# Side chains at the interface of a minibinder and a cupin protein

The target was a cupin domain-containing protein from Roseobacteraceae.

Target sequence: MKPWIKTGLMVAALATAAMSAQARNVLIENGPDGHPIVTPMPATSVDEIPDIGGLPNKRFLYGTIGGIESAVNVRFGRVEPYGYIAEHEGNSNYVLYVVRGSGSLVNTDGEGNEVSRYEFSAGDVITFRPYTMHYWENGGEVWEFIGVEQRDAQ

Starting binder sequence: GLSAEEAVEDKEFKRLFKELHELVREWHELRKKYGASHPKSKKVFDKILPVLKKLYKMTGDDSIDELVKELRKDPDAILSLFFAPY

Co-folded model of the target and the binder:
Amino acid sequence: MKPWIKTGLMVAALATAAMSAQARNVLIENGPDGHPIVTPMPATSVDEIPDIGGLPNKRFLYGTIGGIESAVNVRFGRVEPYGYIAEHEGNSNYVLYVVRGSGSLVNTDGEGNEVSRYEFSAGDVITFRPYTMHYWENGGEVWEFIGVEQRDAQ
Amino acid sequence: GLSAEEAVEDKEFKRLFKELHELVREWHELRKKYGASHPKSKKVFDKILPVLKKLYKMTGDDSIDELVKELRKDPDAILSLFFAPY
């Protein structure tokens, strides 16, 4: 969805992240005999996200790891020490659970000016309503999060 | 025109990019409320294309021209330029 607007409006540094062990993805559903079976699904992965809207990110990896069709997407994000996610907003309701690490969520007026801030840490749950402008500053530790986004009704 | 790096620092580029952002927000809301095919939704969507073409002219960035072509097949392609759920 996003990939093909990436060159002319972007200042990007691509890092080839060495993802260690491949995450496994499985589906549990009843087979033909009515009993649950394990079905392997395509592996999940994350990719470096070099910018959003032409504003550069720093050391940010992100990807879809699952979901419930027609209801939610589930995503994973990782920001290396001193990384940064540029100013942006979502257009949906979404929830972010902080898996590890700590840092700053900085809410803005859309012009980069801070209007409020929240210092997050592991275990936090942060819910965003649509059109809430913000950026993120990571600290000196790896920050990882799970995101759950409401899918639009079709 | 300007190189892509010169263009992003230009005041007219910043004005047009902000205009694009506001149009895309408005279009998304109209699309949710009325559906993409509704005349109100189409009217705002059609305002996006001239702004993209001006940005293409200013930057010479062919990816903008490709976006204009893709929007005919998938109007939602514009959303990821501004919106991300993180």

All structures and binding effects described here were predicted by computation, and none was measured.

## The C-terminal tail and helix 2

Step 1 made the edit Y86F at the binder's last residue. Y86 lay against target F60, Y62, I85, H88 and F145, while its backbone hydrogen-bonded to target H88, H134 and W136. The calculation strongly disfavored the edit and could no longer place the binder reliably. Only a hydroxyl had been removed, which suggested that this group mattered, although the contacts did not reveal why.

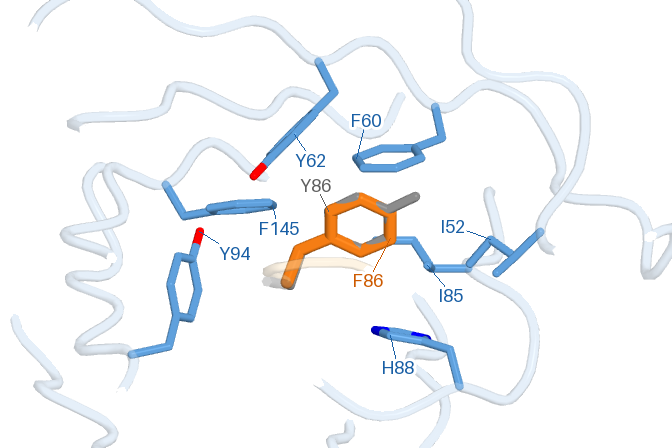
Y86F near target F60, Y62, H88 and F145, with the old side chain in gray, the new one in orange and target residues in blue. Here and below, any dashes link polar atoms that lie close in one sampled model; the description keeps to bonds found in a majority of the models.

Step 2 returned to the starting design with F82P, in helix 5, where F82 only grazed target H88 and E89. The result was a large predicted loss, with no dependable binding arrangement. Proline lacks a backbone NH and restricts the chain, so it may have distorted the end of the helix leading into the tail.

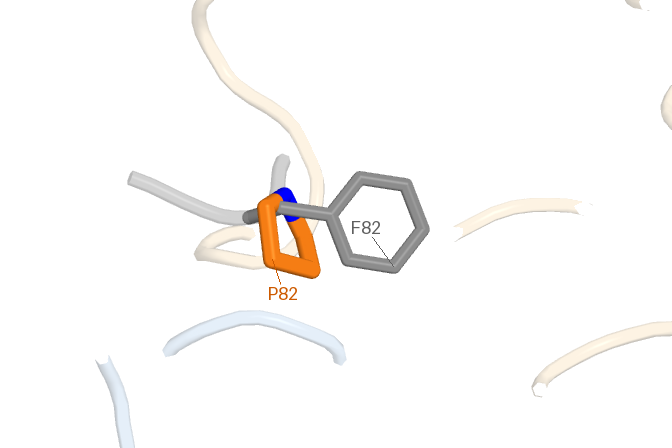
F82P overlaid on the earlier pose, with no target residue close enough to draw.

Step 3 combined H21F in helix 2 with A84M in the tail. H21 hydrogen-bonded to target E89 and touched target M133, and A84 formed a backbone-to-backbone hydrogen bond with that same E89. The modelled interaction became much weaker, and the binder's position was uncertain. Losing a polar ring or crowding the tail could each have been responsible.

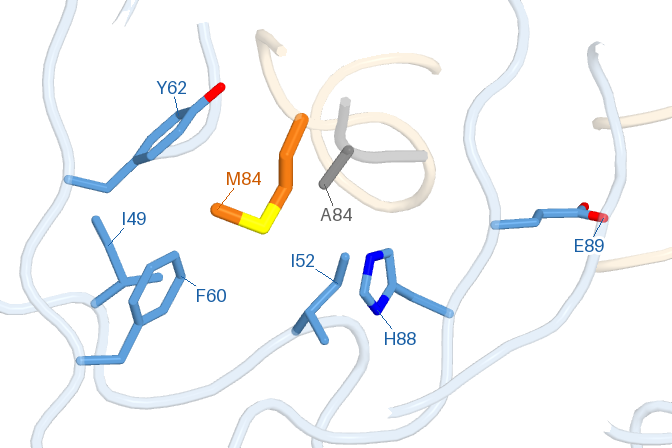
A84M overlaid on the earlier pose, near target I52, H88 and E89.

In step 4, R31A removed a helix 2 arginine that formed a salt bridge with target D152. The edit was expected to reduce affinity. Alanine made no lasting contact, so the lost charge pair was the likely cause. The starting design remained the best design so far.

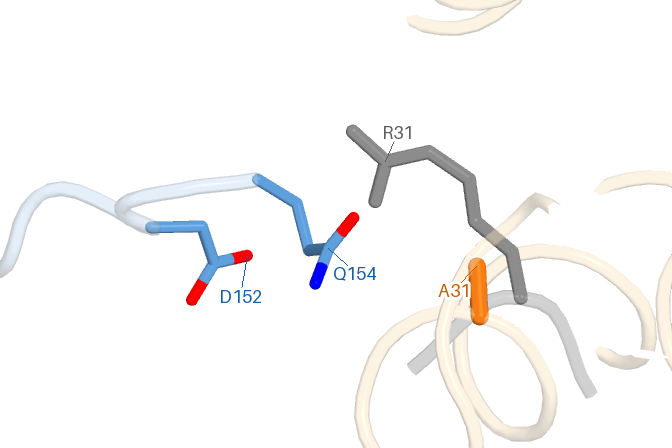
R31A beside target D152 and Q154.

## Helix 5 and helix 2

Step 5 tested A77S in helix 5, at a residue with no regular target contact. This was disfavored by the calculation. Serine found no steady partner either, but the binder shifted on the target. The contacts did not explain the loss, though serine's lower helix propensity may have contributed.

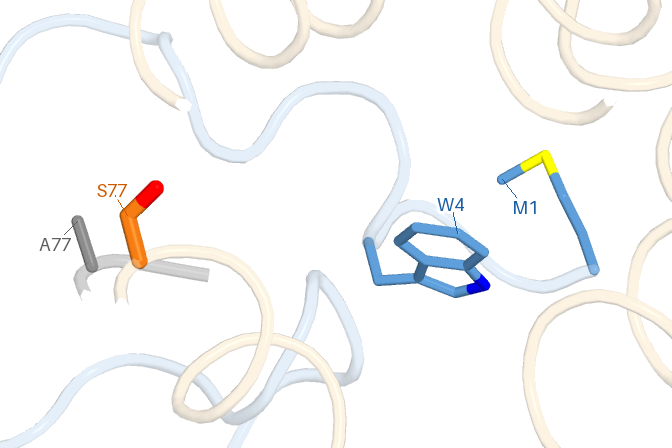
A77S with target M1 and W4.

Step 6 paired F13L and H21L in helix 2. F13 had no persistent partner on the target, whereas H21 contacted target E89 and M133. A large predicted loss followed, and no trustworthy complex emerged. Both edits exchanged a flat ring for a branched aliphatic group, and their effects could not be separated. Neither was kept.

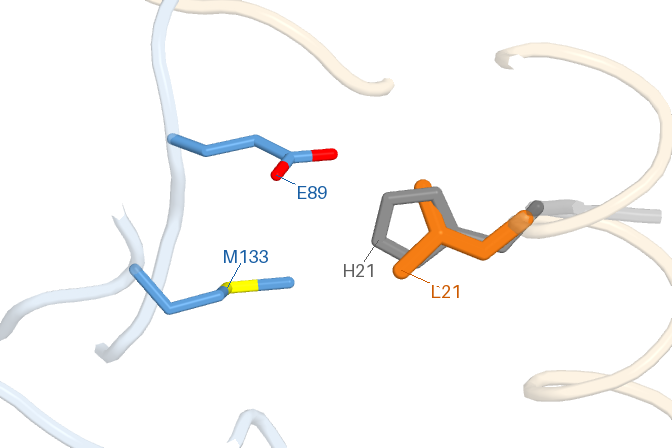
H21L beside target E89 and M133.

## The tail and helix 4

Step 7 introduced F83V in the tail, where F83 rested on target E89, G90, N91 and Y131. The edit was expected to reduce affinity sharply, and the binder lacked a well-defined position. Short, branched valine probably could not cover the surface that a flat ring had spanned.

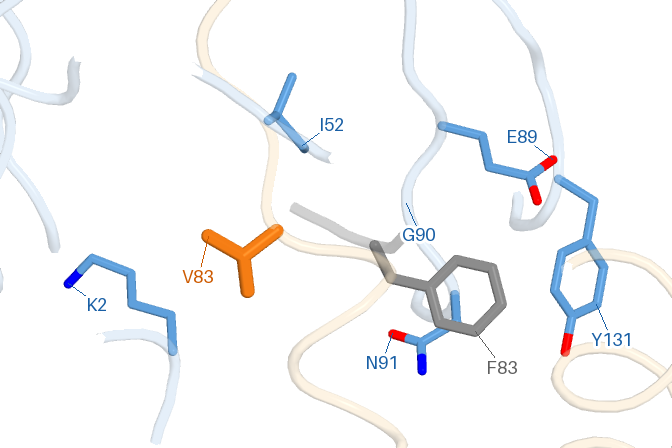
F83V overlaid on the earlier pose, near target E89, G90, N91 and Y131.

Step 8 made A84E and Y86V together. A84 held the backbone of target E89, and Y86 occupied the largely aromatic pocket that included target F60, Y62 and F145. The calculation heavily disfavored the pair and settled on no convincing arrangement. Valine would underfill the pocket and glutamate would add bulk and charge to the tail, so either might have done harm.

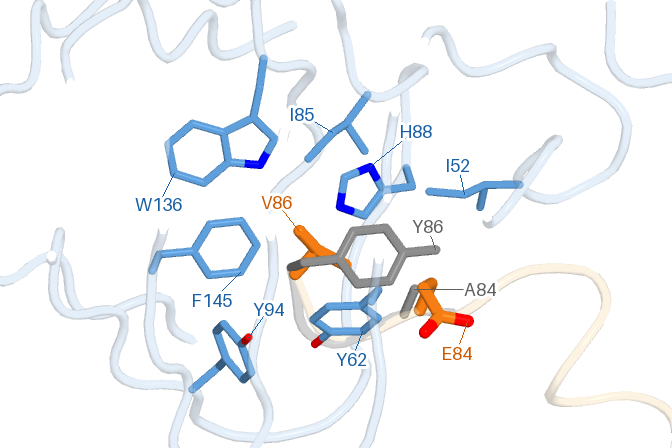
Y86V and A84E, with target residues including Y62, H88, W136 and F145.

Step 9 changed two helix 4 residues with E66L and L67P. Neither original side chain touched the target consistently. The modelled interaction got weaker. The new residues also stayed out of contact, but the binder moved: its H28 gained a hydrogen bond to target D152, its K32 came against that residue, and its K18 lost a salt bridge to target E111. Proline may have disturbed the helix, though it was not tested alone. The starting design was still the best design so far.

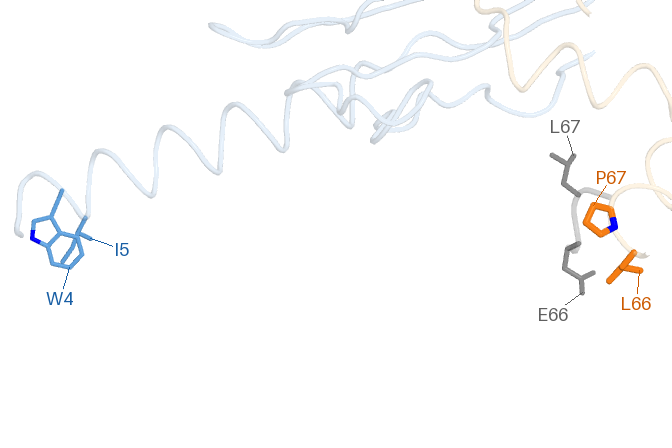
L67P and E66L with target W4 and I5.

## Around target E89 and Y131

Step 10 made the edit F83H, replacing the phenyl ring that lay across target E89, G90, N91 and Y131. This gave a predicted gain and became the best design so far. H83 retained all four packing partners and added hydrogen bonds to target E89 and N91. Histidine likely suited this polar patch because it supplied both the flat shape that valine lacked and nitrogens able to form hydrogen bonds.

Other contacts rearranged too. Binder F13 and F17 now touched target L55, and binder K18 packed against target E111 instead of forming a salt bridge. Binder H21 and H28 lost their hydrogen bonds to target E89 and N91, respectively, the two partners that H83 had taken up.

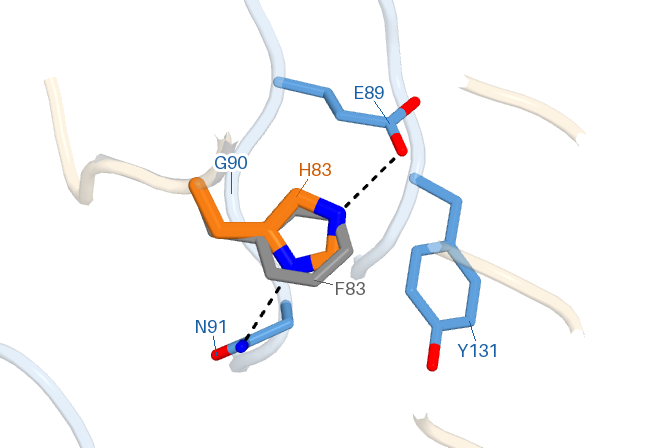
F83H against target E89, G90, N91 and Y131.

Step 11 added H21G and R25L to the F83H design. H21 now leaned on target E89 and M133. R25 touched target E89 and Y131, forming a salt bridge with the first and a hydrogen bond to the backbone of the second. The pair was expected to reduce affinity greatly, and the binder could not be docked with any certainty. Glycine removed a side chain and tends to loosen helices, while leucine could make neither of arginine's polar bonds. Either could explain the result.

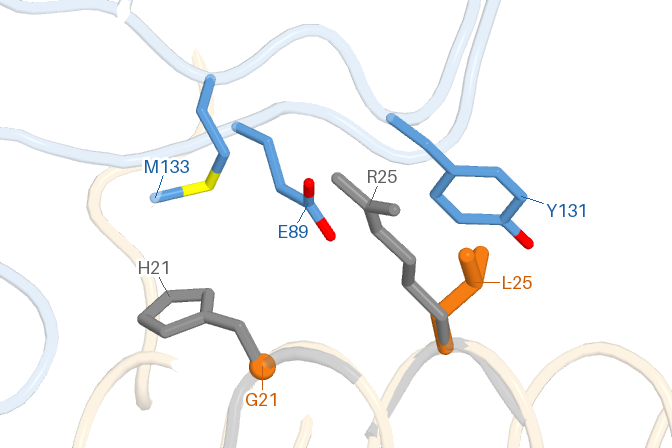
R25L and H21G overlaid on the earlier pose, near target E89, Y131 and M133.

Step 12 tried A84E alone on the F83H design, at the residue whose backbone bonded to target E89. The predicted loss was large, leaving no reliable model of the complex. Glutamate can make the same backbone bond, so its side chain was the probable obstacle, perhaps too long for the space, with nearby acidic residues a possible further penalty.

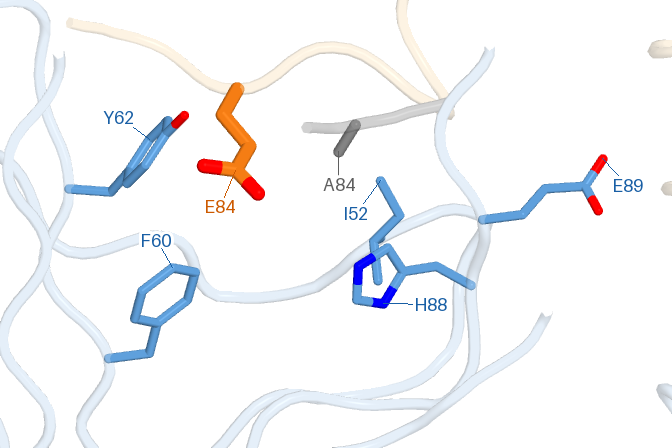
A84E overlaid on the earlier pose, near target I52, H88 and E89.

## Helix 5 and the target loop at G53

Step 13 combined L81R and F82M. The backbone of L81 hydrogen-bonded to that of target G53, and F82 by now rested on the same glycine. The calculation favored the pair, which joined F83H in the best design so far. R81 kept the backbone bond and also packed against G53, while M82 only brushed target I52, G53, H88 and E89. Binder R25 stopped packing against target E89 but retained its salt bridge. Two flexible side chains may have fitted this loop more easily, but neither edit could be credited individually.

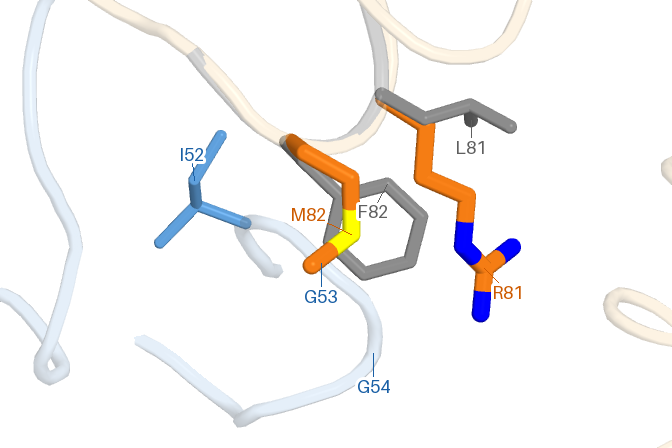
F82M and L81R beside target I52, G53 and G54.

## Helix 2 and the tail near target H88 to N91

Step 14 applied H28M to this three-edit design. H28 touched target N91 and hydrogen-bonded to target Y131. The modelled interaction weakened greatly, and the binding arrangement became uncertain. Methionine is a poor hydrogen-bond partner and has no ring, so it probably could not replace histidine against these polar residues.

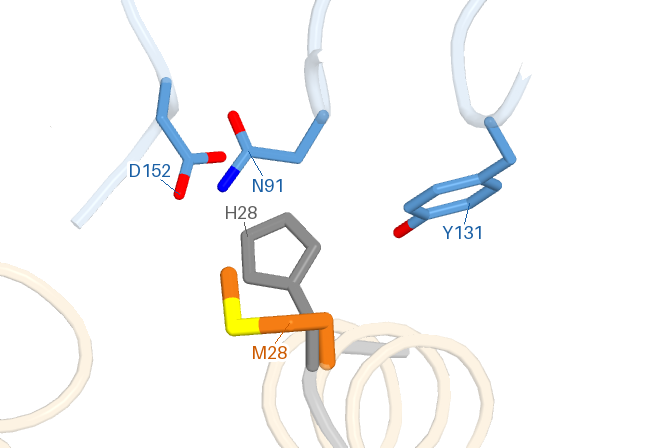
H28M overlaid on the earlier pose, near target N91, Y131 and D152.

Step 15 paired H21F with A84E. At this stage H21 touched only target M133, and the backbone of A84 bonded to both target E89 and G90. The pair was strongly disfavored by the calculation, which found no secure placement. A84E had been enough for a similar result in step 12, so little could be learned about H21F.

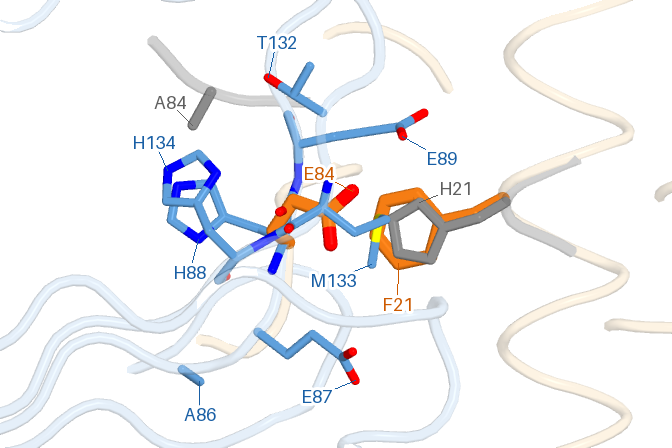
A84E and H21F overlaid on the earlier pose, near target H88, E89 and M133.

In step 16, A84R put a positive charge on the residue that paired with the backbone of target E89 and G90. A steep predicted loss resulted, again without a credible complex. Since both charges had now been disfavored, as had the variant containing neutral methionine, size was a likelier explanation than charge.

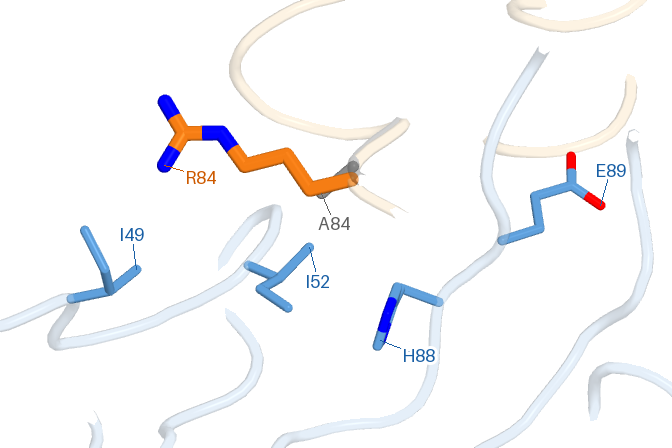
A84R near target I49, I52, H88 and E89.

Step 17 joined H21F and Y86V. H21 lay on target M133, while Y86 filled its pocket and bonded through its backbone to target H134 and W136. The combination was expected to reduce affinity substantially, and the binder's location was unresolved. An underfilled pocket was plausible, but valine was never tested alone there.

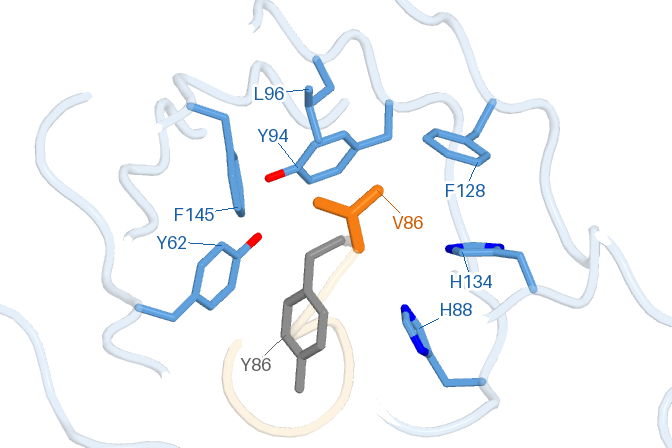
Y86V among target Y62, H88, Y94, H134 and F145.

Step 18 isolated H21F, at the histidine whose only steady partner was target M133. The calculation strongly disfavored it and produced no dependable pose. This contact did not explain the loss, since phenylalanine usually packs well with methionine. Every replacement tried here lacked histidine's polar ring, which may have suited the surroundings near target E89 even without a lasting hydrogen bond.

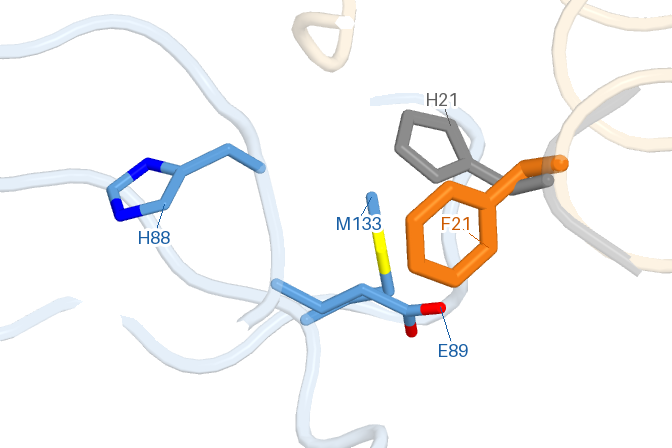
H21F overlaid on the earlier pose, near target H88, E89 and M133.

Step 19 combined S63L in helix 4 with A84E. S63 had no sustained target contact, and A84 still held the backbone of target E89 and G90. The modelled interaction was far weaker, with no clear binding geometry. A84E could account for this, leaving the effect of S63L unknown.

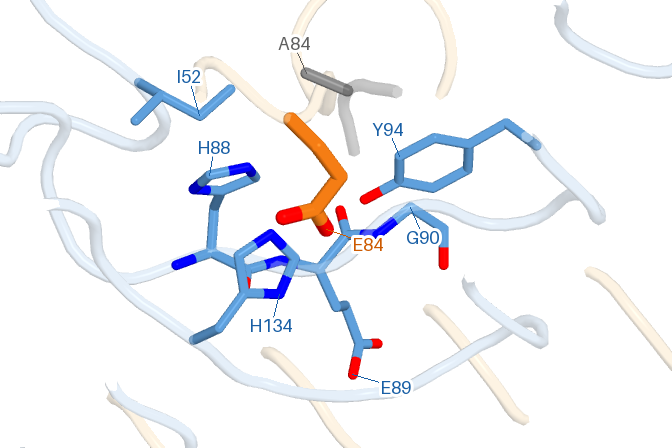
A84E overlaid on the earlier pose, near target H88, E89, G90 and Y94.

## The whole interface

The best design overall came from step 13 and carried L81R, F82M and F83H. It showed a large predicted gain over the start, and its interface was modelled with confidence.

Final binder sequence: GLSAEEAVEDKEFKRLFKELHELVREWHELRKKYGASHPKSKKVFDKILPVLKKLYKMTGDDSIDELVKELRKDPDAILSRMHAPY

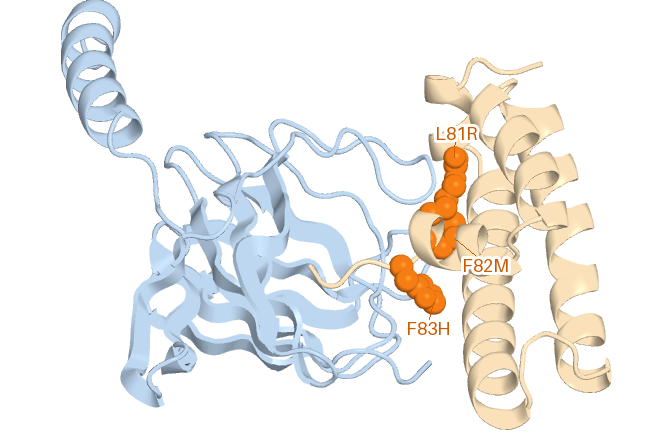
The final complex, with the target in pale blue, the binder in pale orange and the side chains that differ from the start as orange spheres.

The predictions favored a binder anchored by its tail. Position 83 called for a flat, polar ring that bonded to target E89 and N91, and position 84 for a small residue pairing with the backbone of target E89 and G90. Binder P85, never varied, sat on target Y94 and E149. At position 86, tyrosine was preferred even to phenylalanine in the pocket lined by target F60, Y62, I85, H88 and F145.

Along helix 2, the calculation favored histidine at 21 against target M133, histidine at 28 against target N91 and Y131, and arginine at 31, whose salt bridge to target D152 was seen in the starting design. Binder R25 paired with target E89, though its contribution was never isolated. In helix 5, R81 and M82 were favored together beside target G53.

The predictions argued against larger side chains at binder position 84, a ringless residue at 83 and nonpolar replacements for H21 or H28. They also disfavored both variants that put proline into a helix, and showed that even an edit without steady target contact, such as A77S, could carry a cost.